# Designing a minibinder against ribosomal protein bS6

The target is small ribosomal subunit protein bS6 from Ignavibacteriota.

Target sequence: MIKKDYESYIILDGNFEDAQIEEIIKKYEALFKKLNAEVNEIERIGRRRMAYPINKKQNGFYVCFNIVAPAEVIAKVERAYRLDENIMRYLTIYMSKKELEAKSKHLKRKVMMAEAAKIEAEKTEAEKSEPENMESEPETSAELSPGE

Starting binder sequence: QKNFEKMSKKEKKKALKEFKKFAKEIKKENGEKSMFSLVALFFFYIGMDKVTSKEVKKFIKEYKKLQ

Computed backbone of the complex, before any changes:
């Protein structure tokens, strides 16, 4: 069975409450999993004024499911989207190996940058906590002095 | 309902300019995304119904030429 990577986009009514939006997202997450698809990520892109109205509505809630599945699973889910009046629009795009590599590099770089920032913050706190013979910084920043 | 290949030259040029603004907004609100995913989302945003990976890659090439 040949599995491929897809980005599955949907638009929900932007006027739905957050709880209703989450219920619909969970419905389709469960459907993908029932059909033995891997759901690698669910991007809640959020509410946006649409570039064009759909059913006289101006605001949509955009979601992207990052899926690994055979093409027949995608076809079944798209059929479910078409039958669900809560799904205003949908679009599925195949992701090649090159696109997946670029996406992975973005995630890896973000994690590394966050970890480096955490380490730098901890190092700064450790230096302040050590009562050594280091020259103390002048307390000109005097943040303990509420002048007003 | 449009495919990118059916767009006129003028419409394609307008889409490339609009994409630049759209990409900045997405980065500000949702953080970094790969160029491919940004273009895919943009195509969806402007109402394209059927989009292939080849069309996304072609748009990226054209966009990079204008930068």

All structures and binding outcomes here come from computational prediction, and none is measured.

## Helix 2 and the target's strands

Step 1 combines F44→M and K57→A. Binder F44, in helix 2, rests against target Y9, I10, I11, Y62, R89, Y90 and L91, while K57, in helix 3, forms a salt bridge with target E99. Per the model, the pair probably lowers affinity. M44 keeps most of the ring's neighbors but loses Y62, and A57 makes no lasting contact. Binder S34 reaches target H106, but binder Y45 and S53 lose their hydrogen bonds to the target backbone. Either mutation could be responsible, and the starting design remains the baseline.

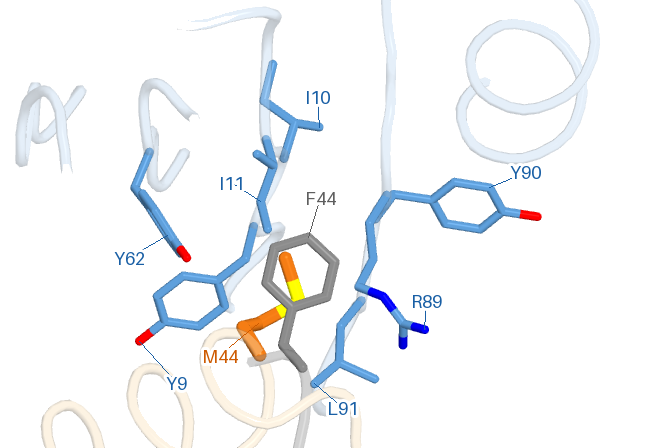
F44→M beside target Y9, I11, Y62 and L91, with the old side chain in gray, the new one in orange and target residues in blue. Throughout, dashed lines are the polar contacts of just the one model drawn; the description keeps to bonds found in a majority of the models.

Step 2 tries F44→K alone, replacing the same ring on the target's strands. The predicted outcome is a large loss of binding, and the baseline stands. The model cannot place this binder reliably. A positive charge is probably costly among mostly nonpolar side chains and close to target R89.

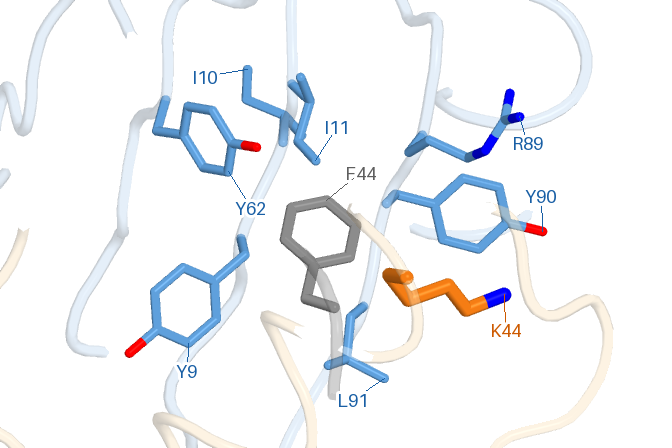
F44→K with target Y9, I11, R89 and L91.

Step 3 is Y45→H, next along helix 2. The tyrosine lies against target M50 and A51 and hydrogen-bonds to the backbone of R49. In the predictions, the mutation appears to boost binding. H45 gives up that bond but keeps M50 and A51, touches R48 and hydrogen-bonds to target Y62. Binder F22 also meets target R48, and binder S34 meets H106. The shorter ring may sit better here while offering Y62 a polar partner. H45 joins the baseline.

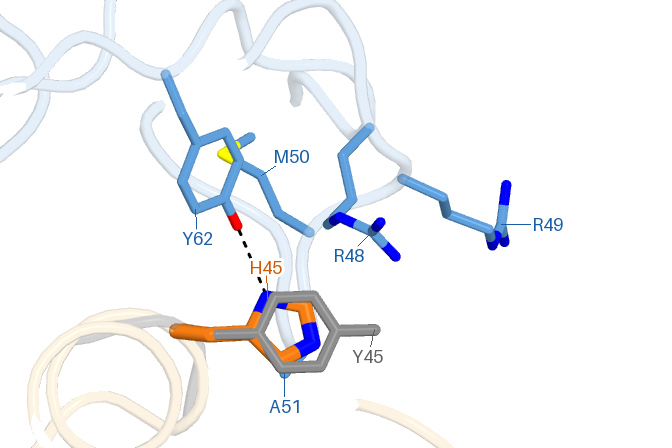
Y45→H among target R48, R49, M50, A51 and Y62.

Step 4 makes F44→N. With H45 beside it, F44 has its original neighbors plus a backbone hydrogen bond to target R89. The change increases the binder's predicted affinity and is carried forward. N44 covers less surface, touching only target Y9, I11 and L91. However, binder H45 now leans on Y62 and takes over the backbone bond to R89, and binder S37 regains a backbone bond to Y9, although S34 leaves H106. A compact, uncharged residue may let the helix settle differently, so the gain could come from its neighbors.

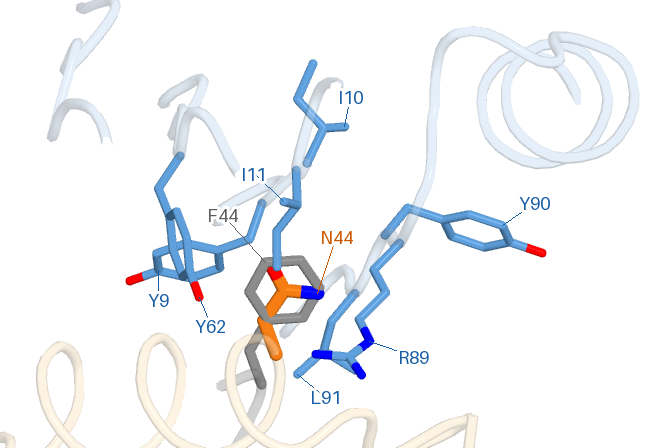
F44→N with target Y9, I11, Y62, R89 and L91.

## The loops and flanking helices

Step 5, K33→M, alters a residue in the loop between helices 1 and 2 that forms a salt bridge with target E43. In silico, it should not alter affinity. M33 loses the bridge and only grazes target H106, suggesting that this charge pair contributes little. The baseline keeps K33.

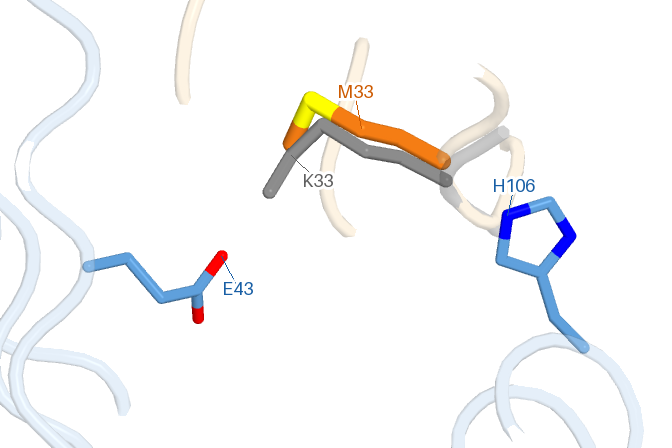
K33→M with target E43 and H106.

Step 6 is K2→E, near the binder's N-terminus, where the lysine has no persistent contact with the target. Per the model, it probably leaves affinity unchanged. E2 finds no partner either, which may explain why reversing the charge matters so little. It is not kept.

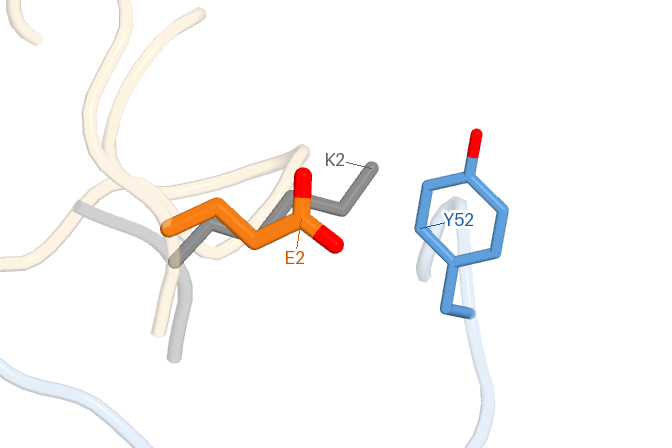
K2→E near target Y52.

Step 7 pairs E29→D with F36→Y. Binder E29, in helix 1, forms a salt bridge with target R48, and F36, in helix 2, sits against target I93, M95 and E99. The computed outcome is no real change in binding. D29 preserves the bridge, while Y36 keeps the ring's contacts and adds a hydrogen bond to the backbone of target Y94. Binder A40 gains contact with I93, and binder H45 loses R48. Both mutations may be conservative enough to be tolerated, or their effects may cancel. Neither is kept.

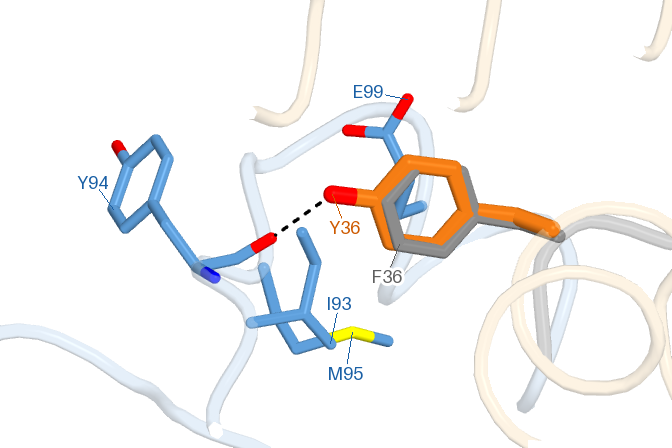
F36→Y with target I93, Y94, M95 and E99.

Step 8 combines K27→E in helix 1 with E55→N in helix 3. Neither original residue engages the target consistently. The pair appears to boost predicted binding, and both mutations enter the baseline. The new side chains also stay clear of the target. Elsewhere, binder N44 adds target Y90, and binder H45 loses its backbone bond to R89. These contacts do not explain the gain, and neither mutation can be credited alone.

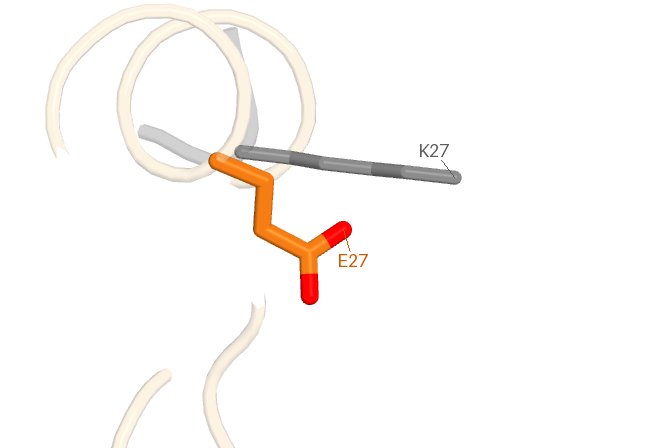
K27→E, with no target residue close enough to be drawn.

Step 9 tries K2→Y. In the current baseline, binder K2 touches target Y52 and hydrogen-bonds to it. The change does not alter the binder's modelled affinity. Y2 retains a hydrogen bond but not the close packing. Together with K2→E, this suggests a permissive position at the edge of the interface. K2 stays.

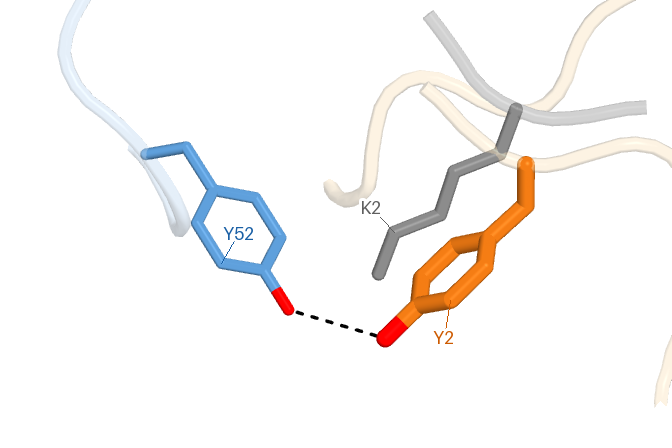
K2→Y beside target Y52.

## Helix 1 and the connecting loop

Step 10 makes K33→R, at the lysine paired with target E43. In silico, affinity should stay about the same. R33 maintains the salt bridge and adds a hydrogen bond to target Y9. Since methionine is also tolerated, polar contacts from this position seem to count for little. The baseline is unchanged.

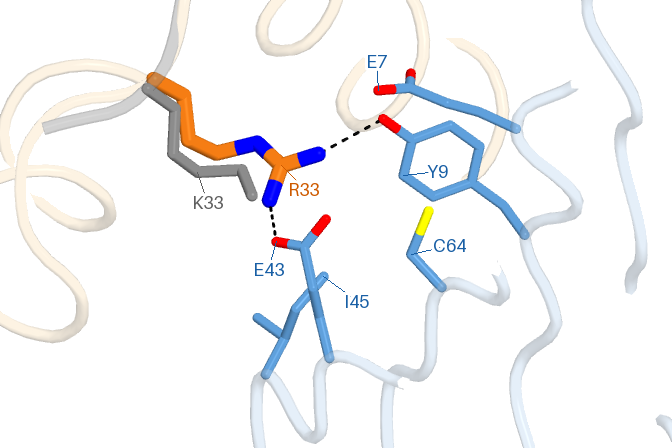
K33→R with target E7, Y9, E43 and I45.

Step 11, E29→Q, removes the charge from the binder glutamate that pairs with target R48. Per the model, this probably has no real effect on affinity. Q29 trades the salt bridge for a hydrogen bond to the backbone of target I45, which may compensate for it. The baseline retains E29.

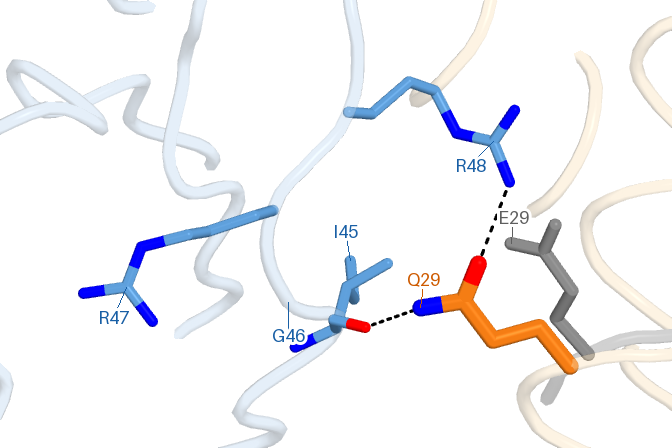
E29→Q with target I45, G46, R47 and R48.

Step 12 is E32→D, at a loop residue that only brushes target H106. The expected outcome is essentially unchanged binding. D32 lies against H106, hydrogen-bonds to it and forms a salt bridge with target R109. Binder N30 gains a backbone bond to target K110, binder S34 meets H106, and binder H45 recovers its bond to R89. The additions near the loop may be too exposed to water to pay off. D32 is not carried forward.

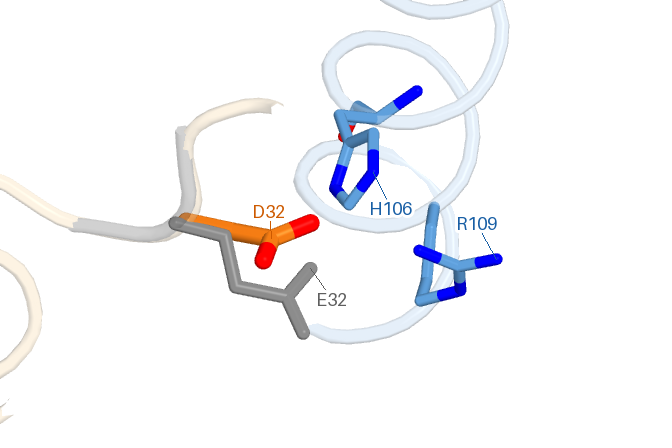
E32→D with target H106 and R109.

Step 13 combines I26→M and E32→T. Binder I26, in helix 1, rests on target R48, and E32 skims target H106. In the predictions, the pair appears to compromise binding severely, and the binder moves to a different position. M26 touches target I45, R48 and Y62, T32 hydrogen-bonds to E43, and binder K33 and A40 gain contacts with Y9 and I93, respectively. Meanwhile, binder F22 leaves R48, and N30 loses both its packing and its backbone-directed hydrogen bond at target I45. Dislodging helix 1 may outweigh the new contacts, though either mutation could cause it. Both are dropped.

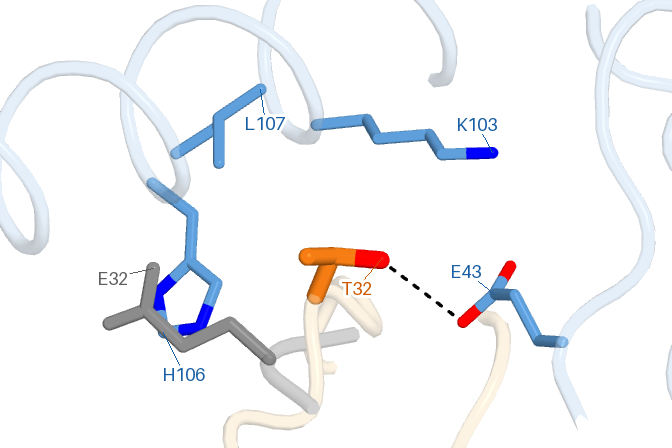
E32→T with target E43, K103, H106 and L107, with the old binder laid onto the new pose.

Step 14, E29→K, reverses the binder's side of the salt bridge with target R48. The change decreases predicted affinity and is not kept. K29 has no stable partner, although binder H45 regains its backbone bond to R89. Because glutamine is tolerated, as is aspartate alongside F36→Y, the likely problem is a positive charge facing R48, with no replacement contact.

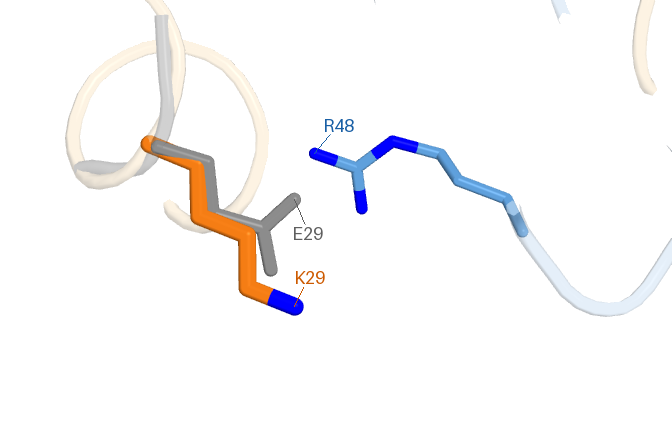
E29→K beside target R48.

## Binder positions 44 and 45

Step 15 pairs K33→Q with H45→W. Binder K33 bridges to target E43, while H45 nestles among target R48, M50, A51 and Y62 and hydrogen-bonds to Y62. In silico, the pair should lower affinity sharply, so the baseline holds. No dependable bound arrangement emerges. The bulky tryptophan is the likelier cause, since position 33 tolerates other substitutions and histidine outperforms the larger tyrosine at 45, but this step does not isolate it.

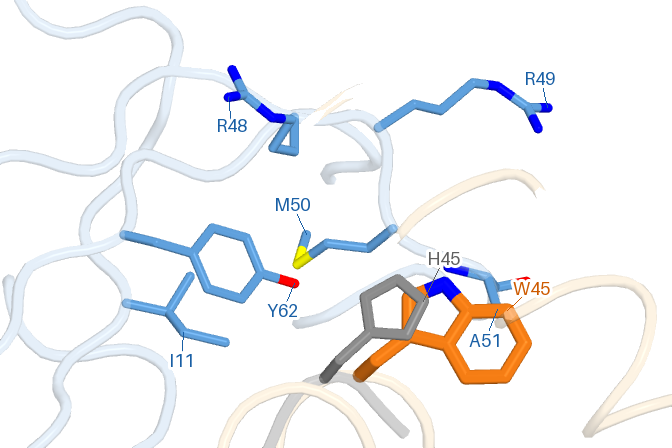
H45→W among target R48, M50, A51 and Y62.

Step 16 is N44→I. The binder asparagine touches target Y9, I11, Y90 and L91. Per the model, the mutation probably causes a large drop in affinity, and N44 stays. The complex becomes too uncertain to assign contacts. Isoleucine branches close to the backbone and may fit poorly against the strands. With phenylalanine workable, asparagine better and lysine poor, shape and charge seem to matter more here than hydrophobicity.

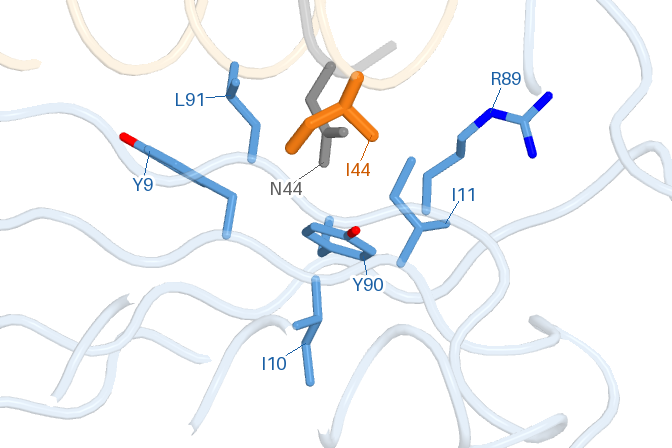
N44→I with target Y9, I11, Y90 and L91.

## What bS6 wants from a binder

The best design is the baseline from step 8, carrying K27→E, F44→N, Y45→H and E55→N. It is predicted to bind far better than the start, with a confidently modelled interface.

Final binder sequence: QKNFEKMSKKEKKKALKEFKKFAKEIEKENGEKSMFSLVALFFNHIGMDKVTSKNVKKFIKEYKKLQ

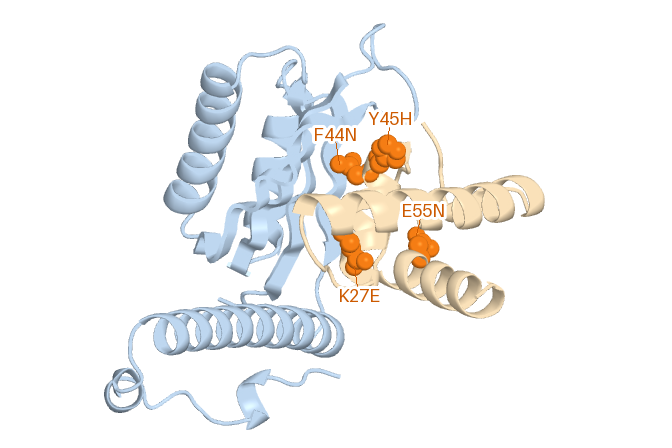
The final complex, with the target in pale blue, the binder in pale orange and side chains that differ from the start as orange spheres.

The predictions favor a binder whose helix 2 lies closely against the target's strands. At binder position 44, they prefer compact, neutral asparagine against target Y9, I11, Y90 and L91. At 45, they prefer histidine, a small polar ring that fits beside target M50 and A51 and hydrogen-bonds to Y62. Binder F36, L41, V51 and V56 supply nonpolar contacts to target Y9, I45, L91, I93 and M95, though none is tested alone.

Along helix 1, the favored models keep binder F22 and I26 against target R48, binder N30 on target I45, and an acidic or neutral polar residue at 29. Binder positions 2 and 33 are permissive, and extra polar contacts from 32 or 33 bring no predicted gain. E27 and N55 help as a pair, for reasons that remain unclear.

The predictions argue against lysine or isoleucine at binder position 44, lysine at 29 and changes that dislodge helix 1. Tryptophan at 45 is also suspect, as is F44→M combined with loss of the salt bridge from binder K57 to target E99.